User: The target is molybdenum cofactor biosynthesis protein MoaE from Cyanobacteriota.

Target sequence: MSTAIRLPEHPFDPLAVLSDWGRNDAGQAQFIGRVRGTGVDGAPLRGLWLEQYPAMTKAVLRTLCREELTRHGACAALVWHRVGALAVGETIVLVATAADGRGQALASCQAILESLKQRAPFWKKELGHTSERWVSGNRPYGMKVAAPSAESKISG

Starting binder: MEYYQRKLDELAARFRRIMKQLAELEKLGDPDVTAFTMEVLFEFMRLFNRITMEIDKPNPSVAELDRQVKEAQEFLSRARAILNEYKEKHGVN

This is the structural model for those sequences.
Amino acid sequence: MSTAIRLPEHPFDPLAVLSDWGRNDAGQAQFIGRVRGTGVDGAPLRGLWLEQYPAMTKAVLRTLCREELTRHGACAALVWHRVGALAVGETIVLVATAADGRGQALASCQAILESLKQRAPFWKKELGHTSERWVSGNRPYGMKVAAPSAESKISG
Amino acid sequence: MEYYQRKLDELAARFRRIMKQLAELEKLGDPDVTAFTMEVLFEFMRLFNRITMEIDKPNPSVAELDRQVKEAQEFLSRARAILNEYKEKHGVN
């Protein structure tokens, strides 16, 4: 079981990354997410600011990838997630999975994407032309963020 | 709601300072510091995102936002105190 995790500060070409990954498994799935041109309020954007803490974020991503690969019987995952300043249209995230079968590749890719939304510690600020705003873009299940498998020391 | 965006900027700045110091302490290899750093990261993410979600509601509650900002501020104060305890334990300043 293999994971490839990167948090680049500069734009990357997801097709080149997939080519360099070089998997030849019978099944592969991938998702590419890009910066939208409008914010959550419909206003035009010039970009996004994505904040995170590299050592911790890589460890979290590695753990969630390993969990989902095991759960779905897949062989490998790749996650490249941008940090810092992004322009409209730039790639935010590439998730790819490799498996012996189509079903395992597709299922694990979807599960990793959902786990990223719930568990990955990213903060998103929309960069407008006249203002900036922090937004709640990473929560498909309301306000809660699922606790990582590590136990909390100071949660109330 | 611009007032609460400024509050979020202030919370994020406090959090960055705490995380920088925790990252330095983590180099010492104490697993308790690593576990604490993960707790601060995820709990602050939870608290921060509650505020952004309330701001984004069609009819945000000022009372709820005040409560949530206060909770996040108090969390960062407790995290700072524990960080200072780890600094004393390891003789760092």
């Amino acid at each position: 079981m293999s994971t490839a995790i990167r948090l680049p500060e500069h734009p990357f070409d997801p097709l080149a990354v997939l080519s360099d990954w070089g998997r030849n498994d019978a099944g592969q799935a991938q998702f590419i997410g890009r910066v939208r041109g409008t914010g959550v309020d419909g206003a035009p954007l010039r970009g996004l600011w994505l904040e995170q803490y590299p050592a911790m974020t890589k460890a979290v991503l590695r753990t969630l990838c390993r969990e989902e690969l095991t759960r779905h019987g897949a062989c490998a995952a790749l996650v490249w997630h941008r940090v810092g300043a992004l322009a409209v249209g730039e790639t935010i995230v590439l998730v790819a999975t490799a498996a012996d079968g189509r079903g395992q590749a597709l299922a694990s890719c979807q599960a990793i994407l959902e786990s990223l939304k719930q568990r990955a510690p990213f903060w998103k600020k929309e960069l407008g032309h006249t203002s900036e705003r922090w937004v709640s873009g990473n929560r498909p299940y309301g306000m809660k963020v699922a606790a990582p498998s590590a136990e909390s020391k100071i949660s109330g | 709601m611009e007032y609460y965006q400024r509050k979020l900027d202030e919370l994020a700045a406090r959090f960055r300072r705490i995380m920088k110091q925790l990252a330095e302490l983590e180099k010492l290899g104490d697993p308790d510091v690593t576990a604490f750093t993960m707790e601060v990261l995820f709990e602050f993410m939870r608290l921060f995102n509650r505020i952004t979600m309330e701001i984004d509601k069609p009819n945000p509650s000022v009372a709820e936002l005040d409560r949530q900002v206060k909770e996040a501020q108090e969390f960062l104060s407790r995290a700072r105190a524990i960080l200072n305890e780890y600094k004393e334990k390891h003789g760092v300043n």

Advisor: The structures and binding effects described here, however plausible, are computed rather than measured.

User: What does A12M do in the binder's first helix?

Advisor: A12M is favored by the calculation and becomes the incumbent, the design that later swaps build on. Alanine touches only target W134, while methionine also reaches target E51 and W123. The longer, flexible side chain probably fills space beside the two tryptophans.

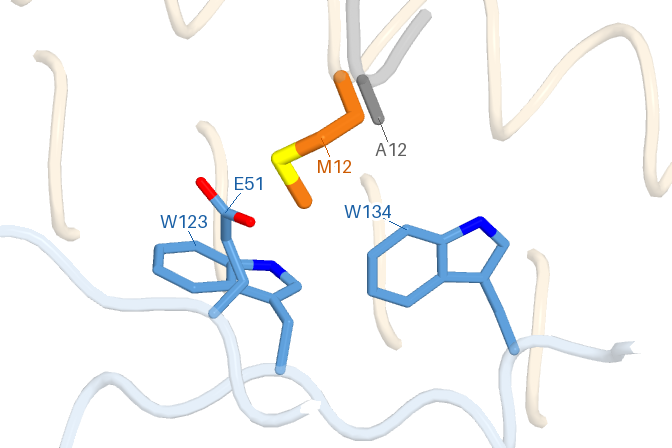
A12M is shown with the old side chain gray, the new one orange, and target E51, W123 and W134 blue. The close-ups each come from a single predicted structure, whose polar contacts are dashed; only those that persist from model to model count as bonds in the text.

User: How about Q5W/T34L?

Advisor: The calculation strongly disfavors this mutant. Binder W5 still lies against target W134, but loses glutamine's hydrogen bond to that residue's backbone and its contact with target R133. In the second helix, L34 settles against target M56, while binder T52 leaves target W134 and V135. The lost hydrogen bond is a plausible cause, though the swaps aren't separated.

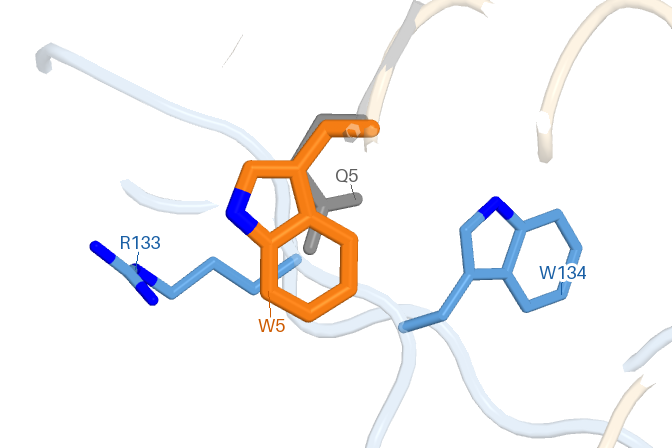
Q5W is shown with target R133 and W134.

User: And R78M, in the third helix?

Advisor: R78M is neither favored nor disfavored, so the incumbent stays. Arginine only grazes target I154 and G156, and methionine makes no lasting contact, suggesting that this position contributes little.

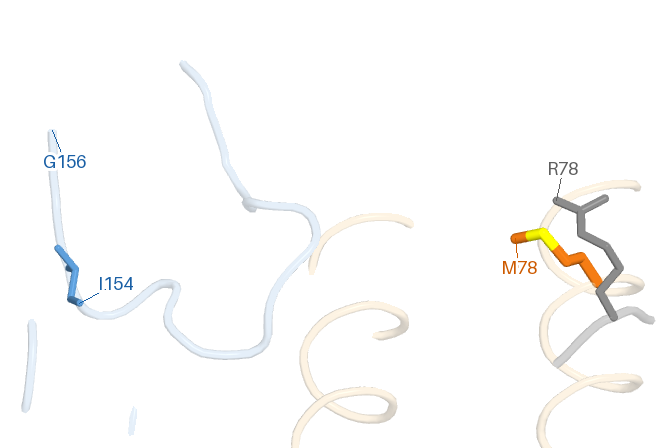
R78M appears with target I154 and G156.

User: What happens with Q5L?

Advisor: Q5L is disfavored by the calculation. Leucine's side chain cannot hydrogen-bond to the backbone of target W134, and the packing against target R133 and W134 disappears too. Glutamine's amide seems to secure this end of the helix.

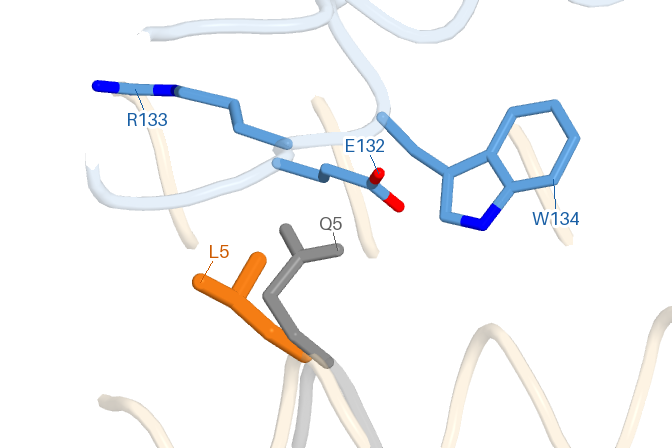
Q5L is drawn with target E132, R133 and W134.

User: How does M12V compare?

Advisor: The calculation disfavors it. Valine keeps target W134 but falls short of E51 and W123, much as alanine does, so reach probably matters here. Binder E39 also loses its hold on target S152.

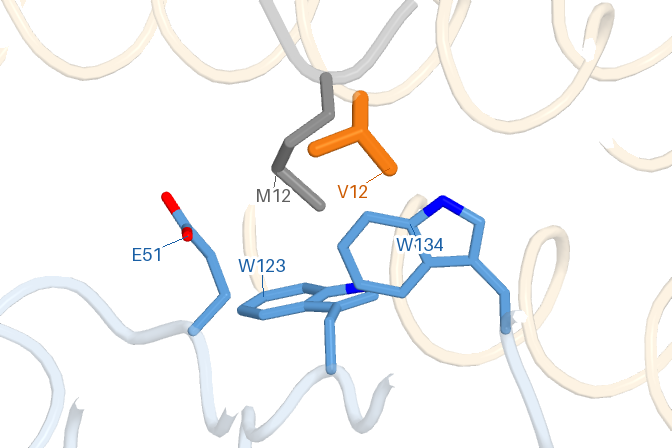
M12V is shown with target E51, W123 and W134.

User: And M12R?

Advisor: M12R is disfavored as well, and methionine stays. Arginine reaches the same target residues and adds a salt bridge to E51, while binder E39 and Y86 lose contacts with target S152 and K153, respectively. Partly burying a charge may cost more than the bridge returns.

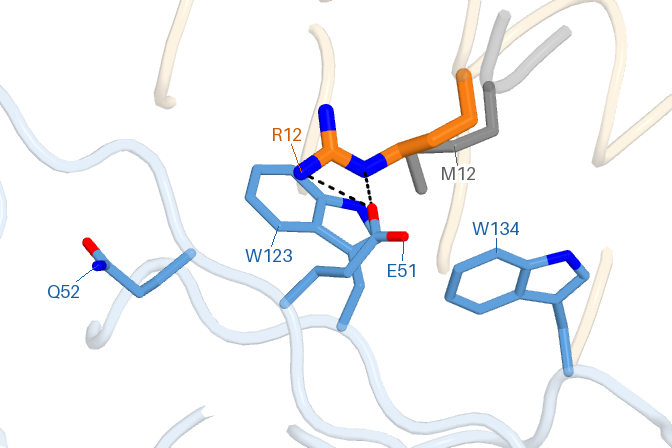
M12R appears with target E51, Q52, W123 and W134.

User: What about M38W/M45K, both in the second helix?

Advisor: This pair is favored by the calculation and joins A12M in the incumbent. Binder M38 touches only target M56, whereas tryptophan's broad ring also covers A59 and V60, a nonpolar patch on that target helix. Binder K45 gives up target P121, stays against W123 and hydrogen-bonds to the backbone of F122. Elsewhere, binder L41 gains target Y53, and binder Y86 loses its bond to target K153. Either swap, or both, could be responsible.

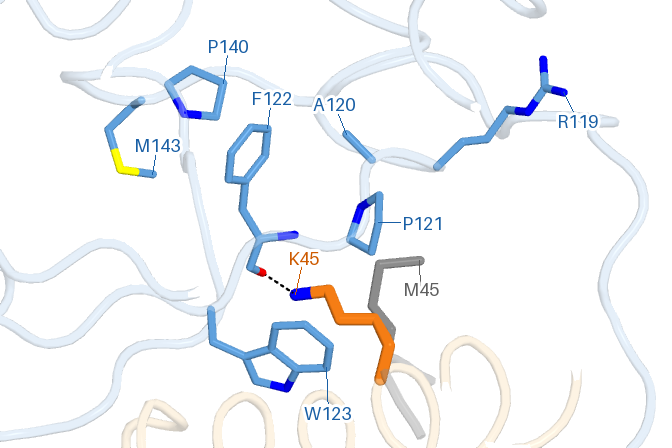
M45K is shown with target residues including P121, F122 and W123.

User: What comes of Q5M/R16F?

Advisor: It is strongly disfavored. Binder M5 keeps glutamine's packing but not its bond to the backbone of target W134. Binder F16 rests on target E51 and Y53, giving up arginine's salt bridge with E51. The binder shifts, gaining contacts that include target T63 and R119, while its F15 and L41 lose packing on the target's aromatic rings. Losing either polar anchor might explain the outcome.

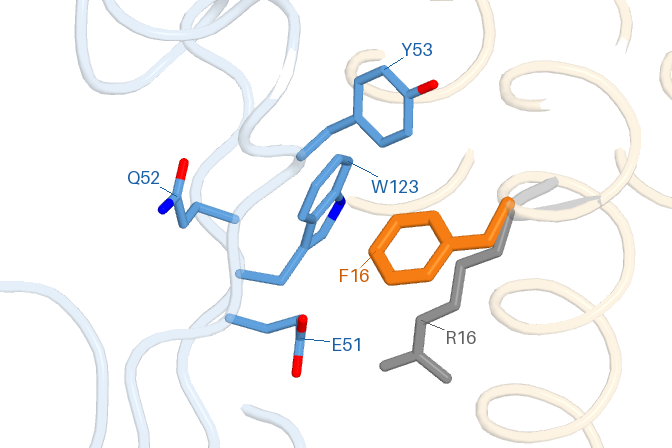
R16F is shown with target E51, Q52, Y53 and W123, the old binder overlaid on the new pose.

User: How does F15Y fare?

Advisor: The calculation strongly disfavors F15Y. Phenylalanine in the first helix contacts both target Y53 and W123. Tyrosine keeps only W123, and binder L41 loses that ring. The added hydroxyl probably fits poorly in this snug cluster.

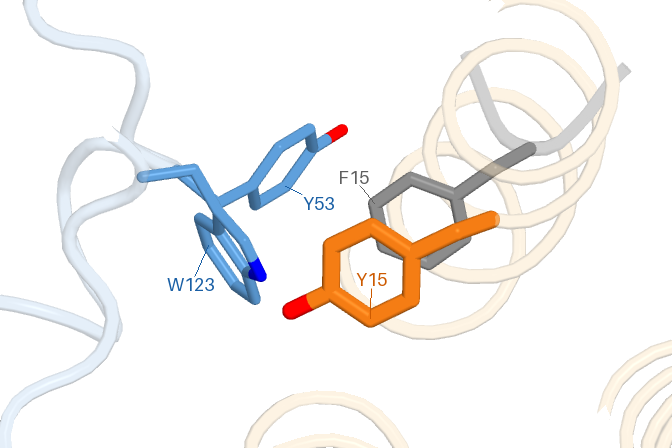
F15Y appears with target Y53 and W123.

User: And F48Y, in the second helix?

Advisor: F48Y is also strongly disfavored. Tyrosine retains the packing on target W123 and W134 and adds hydrogen bonds to the backbone of target K124 and V135, so the contacts don't explain the result. Stripping water from the hydroxyl is one possible cost.

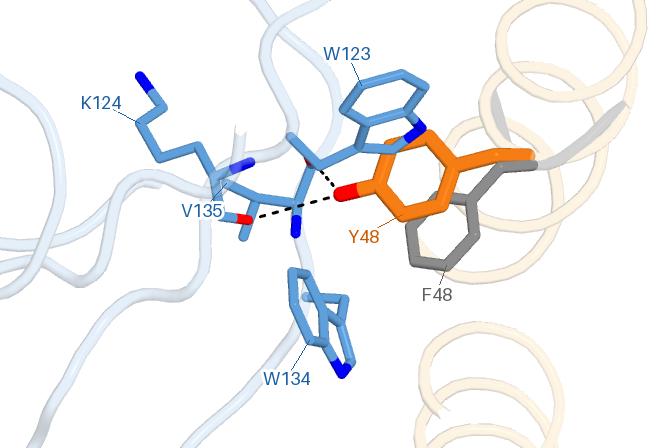
F48Y is shown with target W123, K124, W134 and V135, the old binder overlaid on the new pose.

User: What does W38F/D56E do?

Advisor: The calculation has no real preference, and the incumbent stands. The smaller F38 keeps target M56 but loses A59 and V60. Binder E56 lacks aspartate's salt bridge to target R133, but keeps the hydrogen bonds to target S136 and packs against it. These changes may be minor or may offset each other.

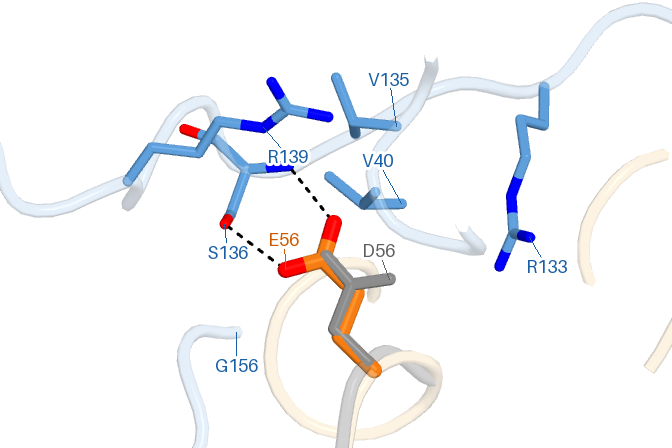
D56E is drawn with target residues including R133, V135 and S136.

User: How about A23I, in the first helix?

Advisor: The calculation favors A23I, and it is carried forward. Alanine has no stable contact, while isoleucine reaches target Y53. It likely extends the nonpolar cover that binder F15, M19 and L41 already give that ring.

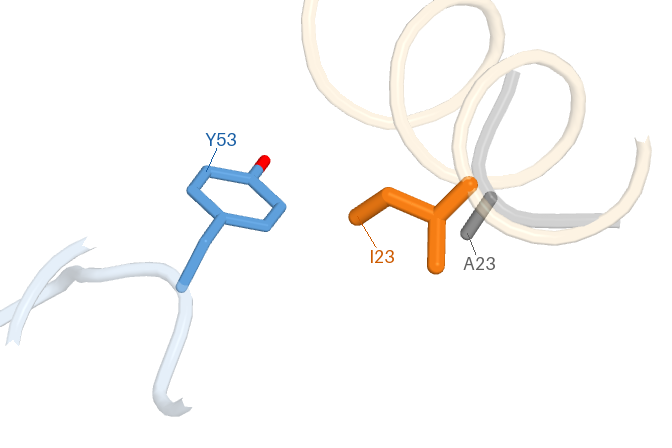
A23I is shown with target Y53, the old binder overlaid on the new pose.

User: And W38F/K45H?

Advisor: This mutant comes out about level with the incumbent and isn't kept. Binder F38 again loses target A59 and V60. Histidine preserves lysine's bond to the backbone of target F122 and its contact with W123, and adds P121. A different hydrogen-bonding side chain thus seems tolerated, at least in this pairing.

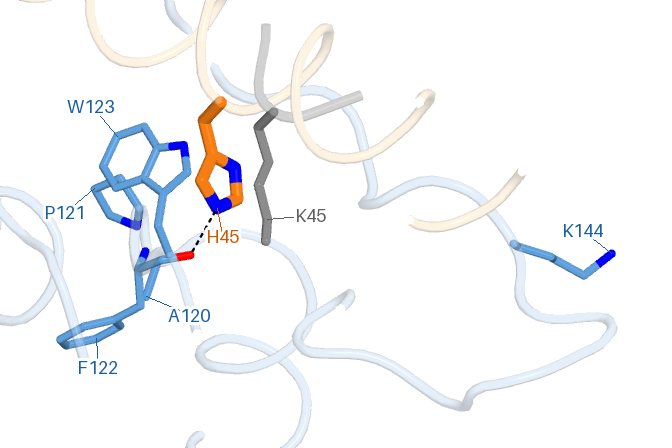
K45H appears with target residues including P121, F122 and W123.

User: What happens with L41W?

Advisor: L41W is neither favored nor disfavored, so leucine stays. Tryptophan keeps target Y53, M56, P121 and W123 and adds V60, but binder W38 loses that same valine. The larger ring may simply take over its neighbor's contact.

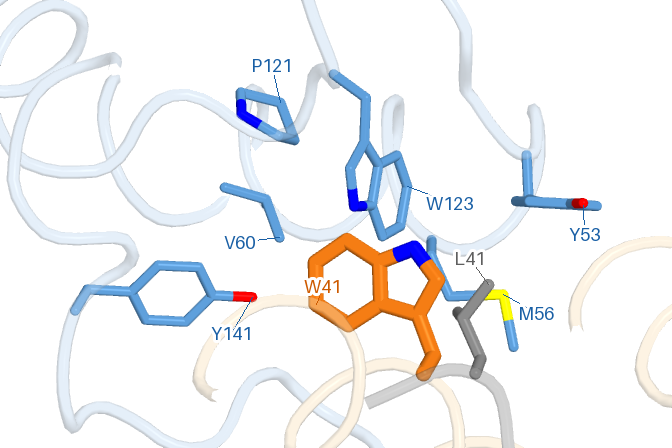
L41W is shown with target Y53, M56, V60, P121, W123 and Y141.

User: What about M12F?

Advisor: The calculation is indifferent to M12F, and the incumbent is unchanged. Phenylalanine spans target E51, W123 and W134 just as methionine does. Together with the alanine, valine and arginine results, this suggests a preference for large, uncharged side chains.

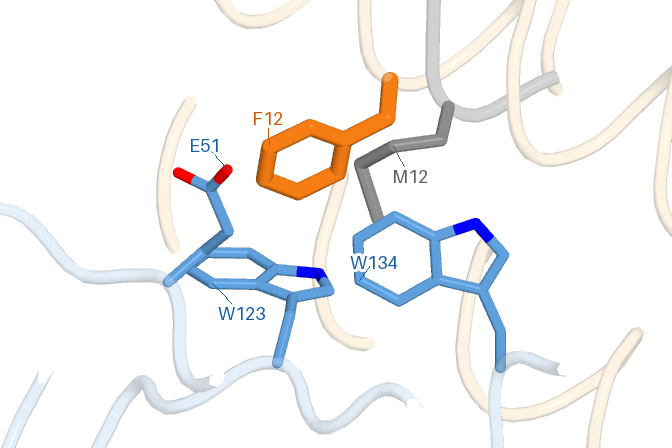
M12F is drawn with target E51, W123 and W134.

User: How does M19V do?

Advisor: M19V is strongly disfavored by the calculation. From the first helix, methionine bridges target Y53 and M56. Valine reaches only Y53, and binder L41 comes off target W123. The short, branched side chain probably leaves a gap that loosens nearby packing.

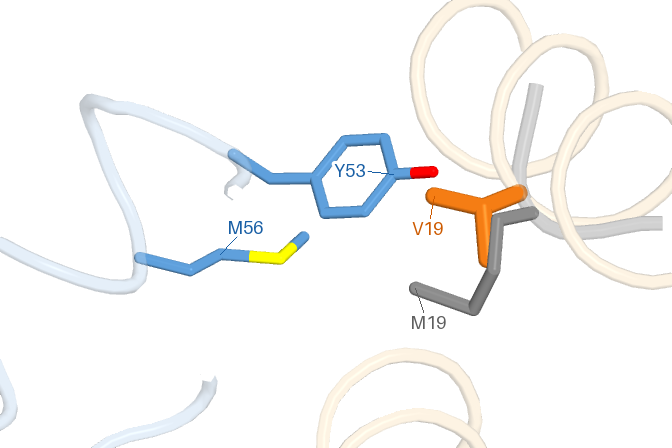
M19V appears with target Y53 and M56.

User: And Q5W/W38M?

Advisor: The calculation heavily disfavors the pair. Binder W5 touches target R133 and W134 without the backbone hydrogen bond, and binder M38 retains only target M56, which binder I23 now also touches. The blame can't be divided, but every mutant that replaces Q5 loses that bond and is disfavored.

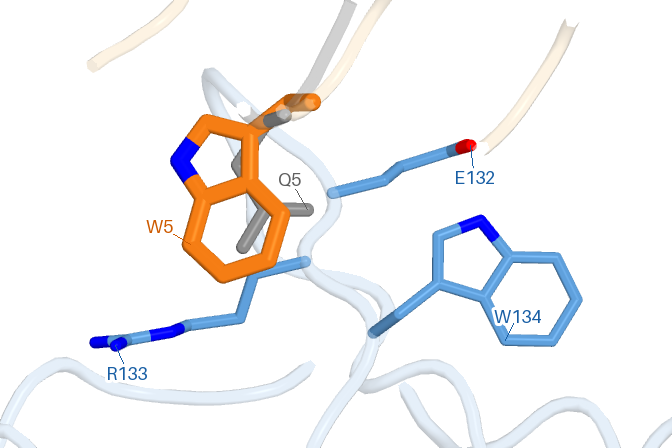
Q5W is shown with target E132, R133 and W134.

User: What does E39R do?

Advisor: E39R makes no appreciable difference to the calculation and isn't adopted. In this design, neither side chain holds a steady contact with the target, which probably explains why reversing the charge matters so little.

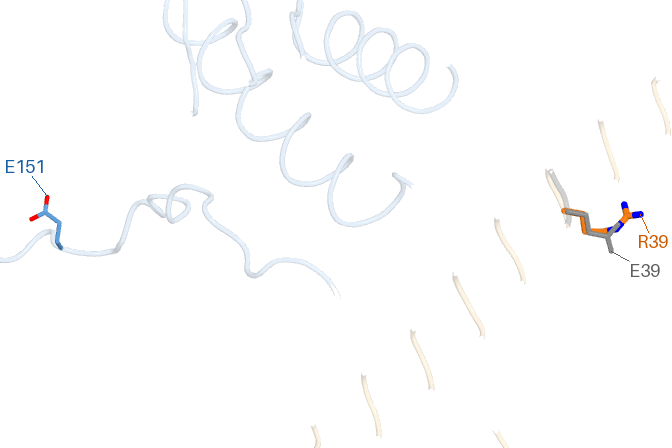
E39R is drawn with target E151.

User: Which design ranks best overall?

Advisor: The incumbent, carrying A12M/A23I/M38W/M45K, is best. The calculation strongly favors it over the start, and its interface is predicted with confidence.

Its sequence: MEYYQRKLDELMARFRRIMKQLIELEKLGDPDVTAFTWEVLFEFKRLFNRITMEIDKPNPSVAELDRQVKEAQEFLSRARAILNEYKEKHGVN

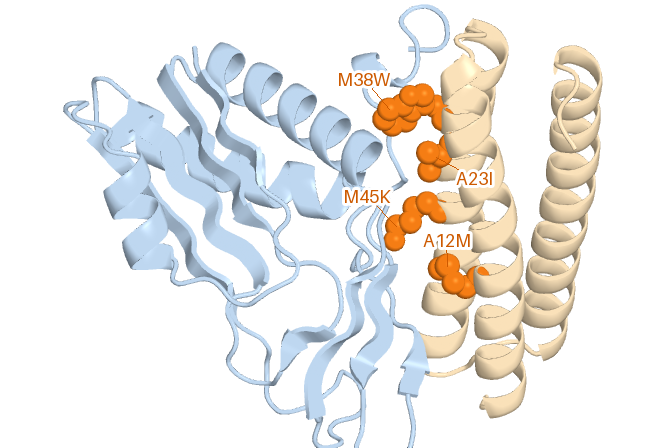
The whole complex shows the target pale blue and the binder pale orange, with side chains that differ from the start as orange spheres.

User: What does this target want from a binder?

Advisor: The predictions favor two helices laying nonpolar side chains over target Y53, M56, W123 and W134. On the binder, that means methionine or phenylalanine at 12, phenylalanine at 15 and 48, methionine at 19, isoleucine at 23, and leucine or tryptophan at 41. They also favor an aromatic ring at 38 combined with lysine or histidine at 45, bonding to the backbone of target F122.

Around that core, the favored design keeps binder Q5 bonded to the backbone of target W134. It also pairs binder D9, R16 and D56 with target K125, E51 and R133, respectively, though no mutant isolates those salt bridges. The predictions argue against replacing Q5, short side chains at 12 or 19, arginine at 12, and tyrosine at 15 or 48.